The target was a glutaredoxin from an unclassified Methanothrix.

Target sequence: MQACHGSPGMADLIRIYTRPQCIDSEKIKAALQEQNWTFTELSWDDHFADISTDLRLAGKITEPSDLVSPVIRAGGVWITSCEARRLWLK

Starting nanobody, numbered sequentially rather than by an antibody scheme: QVQLVESGGGLAKPGGSLRLSCVATGTIFSESTVGWYRQAPGKDRELVAEIAPNGIPNYADSVKGRFTISRDDAKNAVYLQMSDLKSEDTAVYYCNIVRLYDDGGIYSLDMYWGQGTRVTVSS

The two are predicted to dock like this:
């Protein structure tokens, strides 16, 4: 657990973009909660164009069909579903 | 132990300029994405600007053309040059540093926030 978040208080800038009925989305949300991360949940479908563009520019995907839910934004860093599983489910 | 220290906030008139600084210790700054967020009273914290290790910046639409972010990896520092300040820029500004890394298959996320520096723009 990253215990050294700077200041507490206002909403963390962890954003998780999820789809309905996505098991990985639910597992990762549960792990974030259990490990005391504060996050905001946003709809994947509502933000798909922005997610697609940003992850491609960050070099995390090559094309939109590479996207797998969920994705996470932590500060200025995009985290793919695969990376999130390695971070929070192991 | 990671520490982030912001400075450079204060009082400015509309159209004025301020330069914010954030100095980091205890992390690998050159491998980190660093940035500035702000929070006005009664509002959520929002992105202002960020800059990746490769030097590519990203700005919120509301500050494009007025603010410039830069980094100095030798000094472990990130800067925000704020020009043409407006009253809606009034907020507490927070430095953020994020590093995602894989060390032999073990993933880690380092994310830290500064204590904030207040910027007030008033006529």
């Amino acid at each position: 657990m990253q215990a050294c978040h700077g200041s507490p208080g206002m909403a963390d800038l962890i954003r998780i973009y999820t789809r309905p009925q996505c098991i990985d989305s639910e597992k990762i949300k549960a792990a974030l909660q259990e490990q005391n991360w504060t996050f905001t949940e946003l709809s994947w479908d509502d933000h798909f164009a922005d997610i697609s563009t940003d992850l491609r520019l960050a070099g995390k995907i090559t094309e939109p069909s590479d996207l797998v839910s969920p994705v996470i934004r932590a500060g200025g860093v995009w985290i793919t579903s695969c990376e999130a599983r390695r971070l929070w489910l192991k | 132990q990671v520490q982030l220290v912001e400075s450079g906030g204060g009082l400015a008139k509309p159209g004025g300029s301020l330069r914010l600084s954030c100095v980091a210790t205890g992390t690998i700054f050159s491998e980190s994405t660093v940035g500035w967020y702000r929070q006005a009273p009664g509002k959520d914290r929002e992105l202002v600007a960020e800059i990746a290790p490769n030097g590519i910046p990203n700005y919120a639409d509301s500050v494009k053309g007025r603010f410039t972010i830069s980094r100095d990896d030798a000094k472990n520092a990130v800067y925000l040059q704020m020009s043409d300040l407006k009253s809606e820029d009034t907020a507490v500004y927070y430095c953020n540093i994020v590093r995602l890394y894989d060390d032999g298959g073990i993933y880690s996320l380092d994310m830290y926030w500064g204590q904030g520096t207040r910027v007030t723009v008033s006529s």

All structures and changes in binding described here came from computation, and none was measured.

The first mutant carried T33S, in the nanobody's CDR1, where threonine had packed against the target's Gly76. It came out ahead in the prediction and became the working design. Serine kept the packing and added a hydrogen bond to the backbone of Gly76. The nanobody also shifted, so that its Glu50 hydrogen-bonded to the same glycine while its Tyr37 left the target's Gly75 for Met10. Removing threonine's methyl group probably let the hydroxyl settle against the target's main chain, which is readily accessible at a glycine.

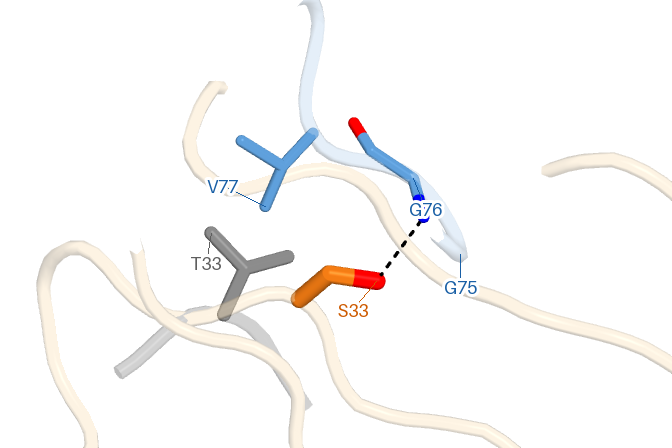
T33S beside the target's Gly75, Gly76 and Val77, with the old side chain in gray, the new one in orange and target residues in blue. Here and below, any dashes link polar atoms that lie close in one sampled model; the text counts only contacts that most of the models share.

L109Y replaced a CDR3 leucine that lay among the target's Trp37, Ala74, Ile79, Leu87 and Trp88. The modelled interface deteriorated sharply, and the leucine was kept. The mutant could not be placed on the target with confidence, so it had no contacts to interpret. A plausible explanation is that this hydrophobic pocket suited leucine's shape and could not accept a long, rigid ring tipped with a hydroxyl.

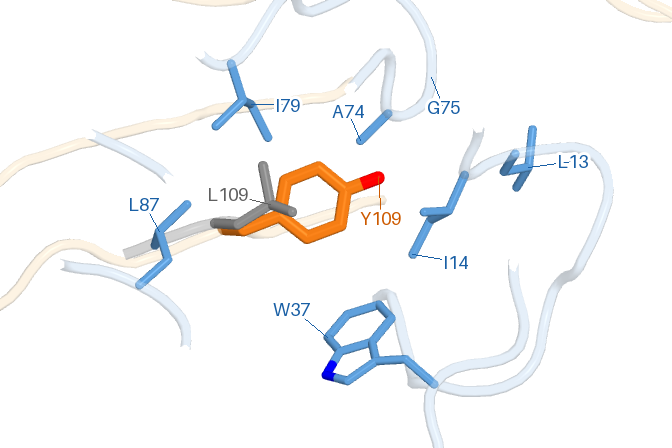
L109Y with surrounding target residues, including Trp37, Ala74, Ile79 and Leu87.

Also in CDR3, Y107H exchanged a tyrosine that rested on Glu83, Arg86 and Leu87 of a target helix. Predicted binding was essentially unchanged, and tyrosine stayed in the working design. Histidine touched the same residues and formed a hydrogen bond to Arg86, while the nanobody's Tyr37 lost contact with the target's Met10. The new bond may have gained little because it had to compete with water.

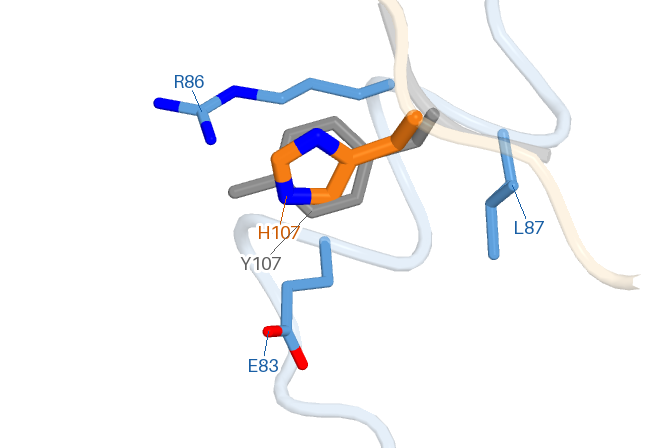
Y107H next to Glu83, Arg86 and Leu87 of the target.

The substitution V98A shortened a CDR3 side chain that packed against the target's Ala74 and Val77. This mutant scored below the working design and was set aside. Alanine still reached Val77 but no longer Ala74, and the nanobody moved, breaking the hydrogen bond from its Glu50 to the target's Gly76. Its framework made some new contacts, but these apparently could not replace the support that valine's branches had given.

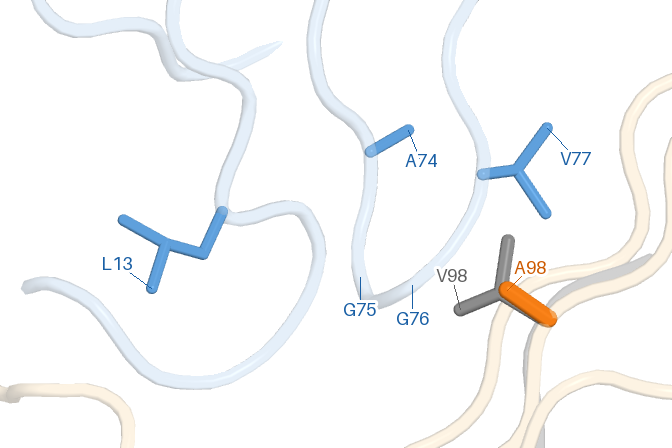
V98A with the target's Leu13 and the stretch from Ala74 to Val77.

L109V put a shorter, β-branched residue in place of the leucine contacting the target's Trp37, Ala74, Ile79, Leu87 and Trp88. It was predicted to be strongly deleterious and was not retained. Valine touched only the tryptophans, losing Ala74, Ile79 and Leu87, and several contacts elsewhere also disappeared. Together with the tyrosine mutant, this suggested a pocket selective for size and shape, which valine was hydrophobic enough to enter but too short to fill.

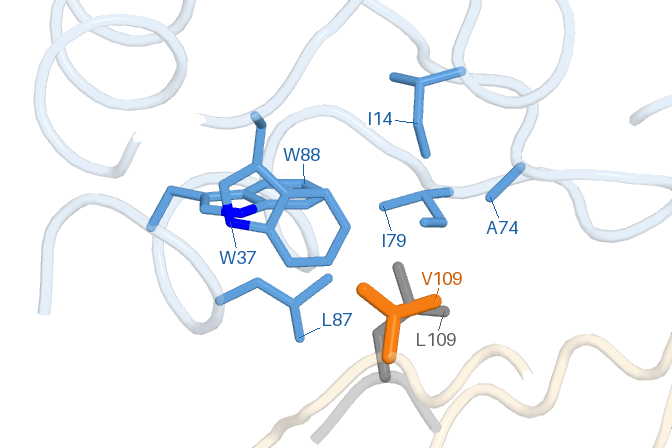
L109V among the target's Ile14, Trp37, Ala74, Ile79, Leu87 and Trp88.

With S33R, a long, charged side chain replaced the CDR1 serine that was hydrogen-bonded to the target's Gly76. The mutant came out far behind in the prediction, and serine remained. Arginine preserved a bond to the Gly76 backbone and also touched Val77, but the nanobody changed position, and its Tyr37 and Arg45 came away from the target's Met10. A hydrogen bond was evidently not sufficient here, perhaps because the bulk of arginine disturbed the close approach of the two proteins.

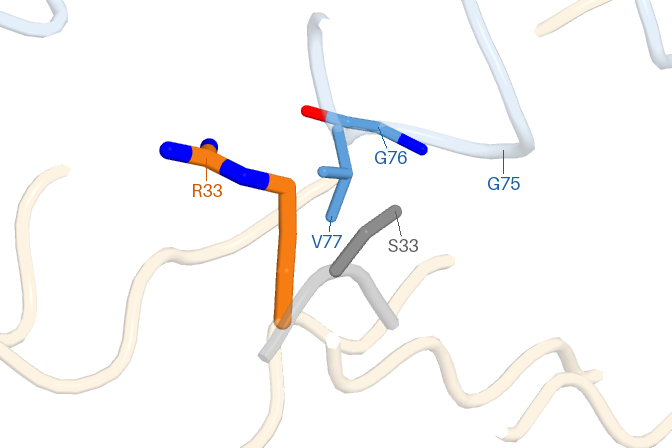
S33R alongside the target's Gly75, Gly76 and Val77.

At the base of CDR3, N96P altered an asparagine that only grazed the target's Leu13. Predicted binding was reduced, so the working design kept its asparagine. Proline packed against Leu13, as did the nanobody's Trp113, but contacts with the target's Met10, Gly75 and Val77 were lost elsewhere. Proline restricts the main chain and lacks an amide hydrogen, so it may have distorted the foot of the loop at a cost greater than the local gain.

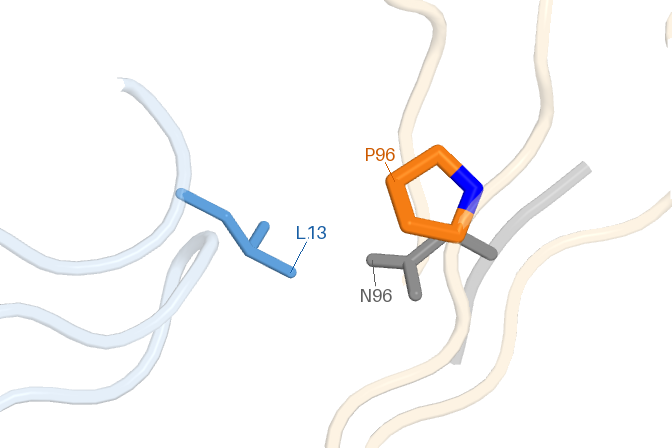
N96P near Leu13 of the target.

M111I changed a CDR3 methionine lying against the target's Leu13 and Trp37. The modelled interface improved, and the substitution joined T33S in the working design. Isoleucine had the same partners as methionine, while new packing appeared between the nanobody's Tyr37 and the target's Asp12, and between its Leu100 and the target's Val77. The branched side chain has fewer conformations to give up on binding and may have steadied the loop, although its own contacts did not explain the gain.

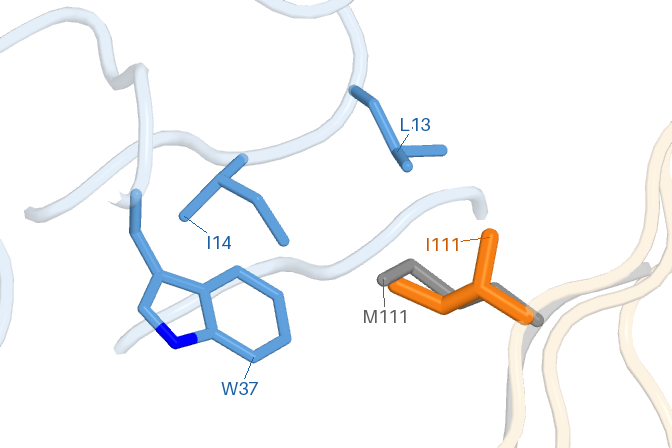
M111I with the target's Leu13, Ile14 and Trp37.

In the S33L mutant, leucine took the place of the serine that packed on the target's Gly76 and bonded to its backbone. It scored far below the working design and was discarded. No reliable binding arrangement emerged. Leucine is larger than serine and its side chain cannot form a hydrogen bond, so it probably both crowded the target's loop and left that backbone without a polar partner.

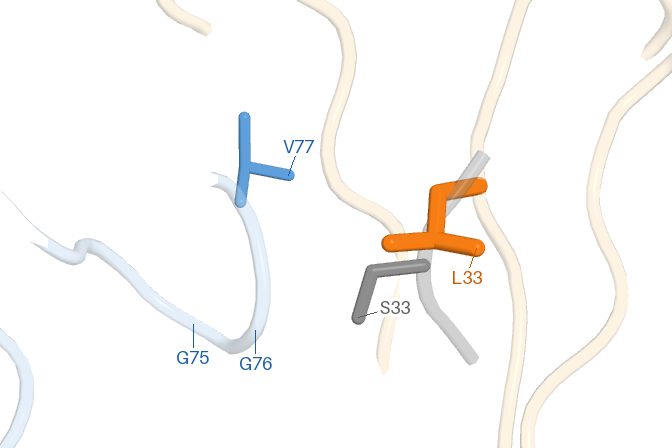
S33L beside Gly75, Gly76 and Val77 of the target.

I106D introduced a negative charge at a CDR3 position where isoleucine had made no consistent contact with the target. The substitution was predicted to be neutral and was not carried forward. Aspartate touched the target's C-terminal Lys90, but without forming a salt bridge. The position probably lay at the wet edge of the interface, where a passing contact with a flexible lysine is worth little.

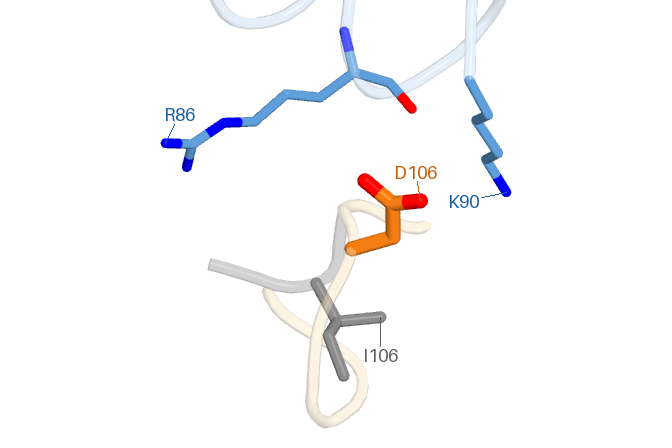
I106D with the target's Arg86 and Lys90.

Y107L removed the aromatic ring and hydroxyl of the tyrosine that lay across the target's Glu83, Arg86 and Leu87. Predicted binding was improved, and Leu107 entered the working design alongside Ser33 and Ile111. Leucine covered the same residues, and the nanobody's Asp102 now formed a salt bridge with Arg86. A wholly nonpolar side chain may have better matched Leu87 and the hydrocarbon stems of the charged residues, leaving the tip of the arginine free to pair with the aspartate.

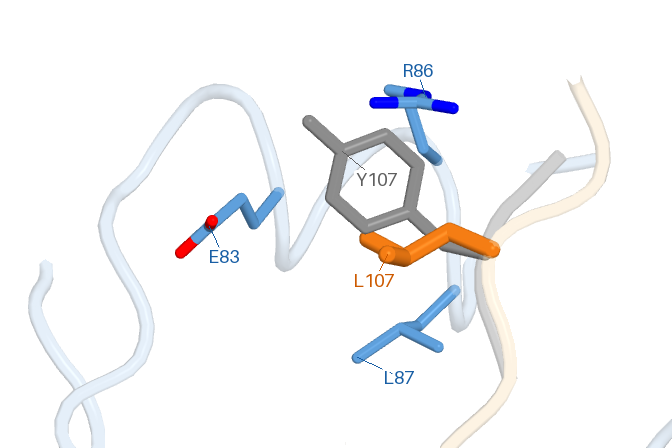
Y107L against the target's Glu83, Arg86 and Leu87.

D102E lengthened the CDR3 aspartate in that salt bridge with the target's Arg86 by one methylene group. The mutant scored about level with the working design, which kept aspartate. Glutamate made the same salt bridge. Arginine is long and flexible, and could presumably meet a carboxylate at either distance.

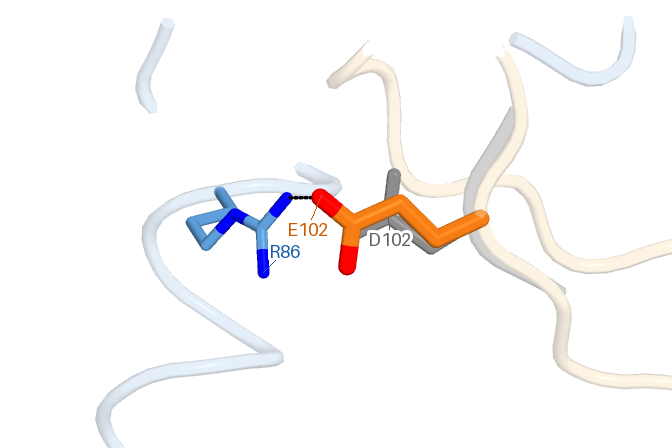
D102E and the target's Arg86.

L107I swapped the leucine on the target's Glu83, Arg86 and Leu87 for its β-branched isomer. The modelled interface neither improved nor deteriorated appreciably, and leucine stayed. Isoleucine maintained the packing, although the backbone of the nanobody's Gly105 lost a hydrogen bond to Arg86 and its Asp102 came close to the like-charged Glu83. These changes seemed to cost little, suggesting that the exact branching mattered less than a nonpolar surface.

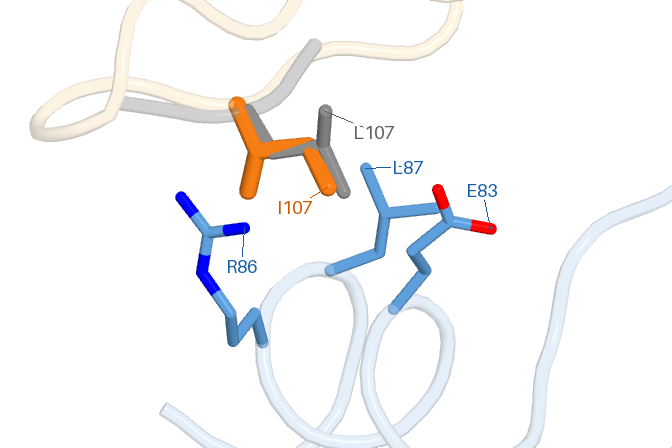
L107I with Glu83, Arg86 and Leu87 of the target.

The substitution D110E involved a CDR3 aspartate that had no lasting contact with the target, despite lying between the nanobody's Leu109 and Ile111. Predicted binding was about the same, and the change was not adopted. Glutamate found no steady partner either. In an extended chain, successive side chains tend to point in opposite directions, so this one probably faced away from the surface that its neighbors engaged.

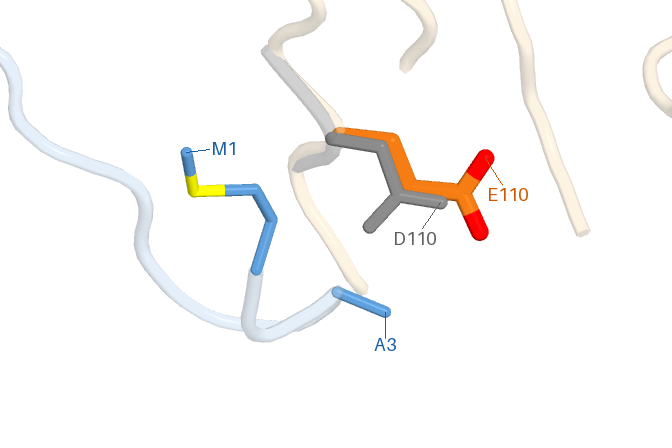
D110E with the target's Met1 and Ala3.

In CDR2, N54I made a hydrophobic residue of an asparagine that only brushed the target's Leu57 and Ala58. The mutant came out roughly even in the prediction, and asparagine was retained. Isoleucine did pack against Leu57. That contact was probably too peripheral, and buried too little surface, to make a difference.

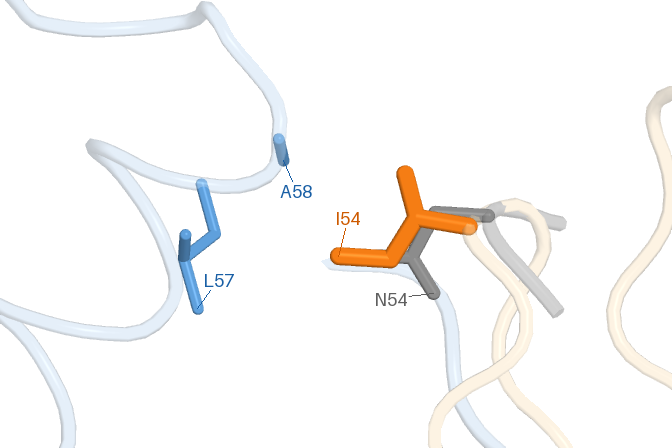
N54I near the target's Leu57 and Ala58.

L107F restored an aromatic ring, this time without a hydroxyl, where leucine contacted the target's Glu83, Arg86 and Leu87. It too was predicted to be neutral, leaving the working design as it was. Phenylalanine packed on the same residues, while the nanobody's Leu100 lost the target's Val77 and its Gly105 lost the hydrogen bond to Arg86. Since phenylalanine, isoleucine and leucine fared alike, tyrosine's disadvantage more likely came from its hydroxyl than from its ring.

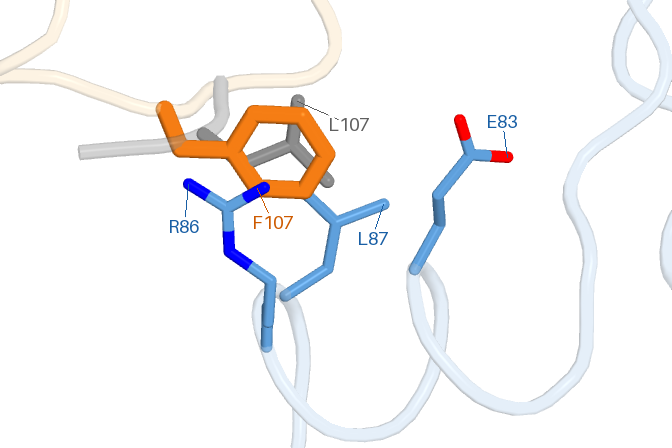
L107F beside the target's Glu83, Arg86 and Leu87.

S33T returned the original threonine to CDR1, replacing the serine bonded to the backbone of the target's Gly76, now with Leu107 and Ile111 present. The modelled interface deteriorated, and serine was kept. Threonine packed on Gly76 without the hydrogen bond, and the nanobody's Pro53 lost the target's Val77, although its Val98 gained Gly75. The reversal supported the inference that even one extra methyl group hindered the hydroxyl's approach.

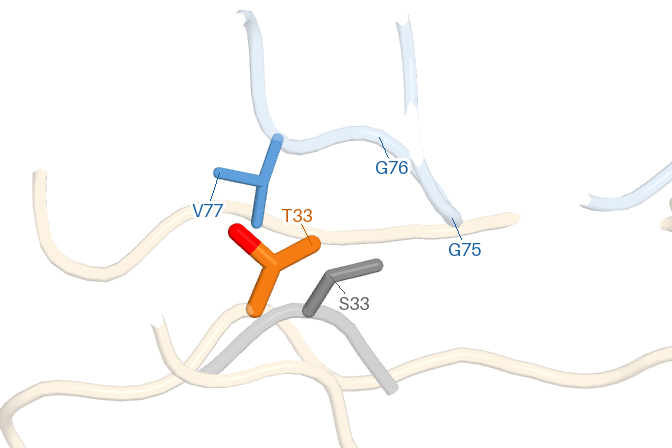
S33T with the target's Gly75, Gly76 and Val77.

The best design overall therefore combined T33S, Y107L and M111I. It scored far above the starting nanobody in the prediction, and its interface was modelled with confidence.

Final sequence: QVQLVESGGGLAKPGGSLRLSCVATGTIFSESSVGWYRQAPGKDRELVAEIAPNGIPNYADSVKGRFTISRDDAKNAVYLQMSDLKSEDTAVYYCNIVRLYDDGGILSLDIYWGQGTRVTVSS

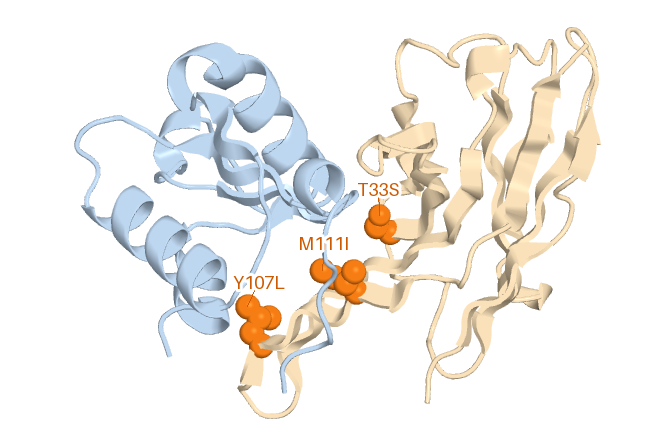
The final complex, with the target in pale blue, the nanobody in pale orange and the side chains that differ from the start as orange spheres.

Against this glutaredoxin, the predictions favored a binder that fitted hydrophobic CDR3 side chains closely to the target. Leucine at nanobody position 109 suited the pocket formed by the target's Trp37, Ala74, Ile79, Leu87 and Trp88, where both a shorter and a bulkier residue were heavily penalized. Around it, the preferred residues were isoleucine at 111, against the target's Leu13 and Trp37, and valine at 98, against its Ala74 and Val77. Position 107 called for a nonpolar residue over the target's Glu83, Arg86 and Leu87, with leucine, isoleucine and phenylalanine about equal.

Among polar contacts, the predictions favored serine at nanobody position 33, small enough to sit against the target's Gly76 and bond to its backbone. Either acidic residue at 102 could pair with the target's Arg86, and the salt bridge from the nanobody's Glu50 to the target's Arg73 was present in both the starting and final designs, though never tested. The changes to avoid were added bulk at 33, a poor fit at 109, truncation at 98 and proline at 96. Those tried at the peripheral positions 54, 106 and 110 left predicted binding much as it was, even when they added a contact.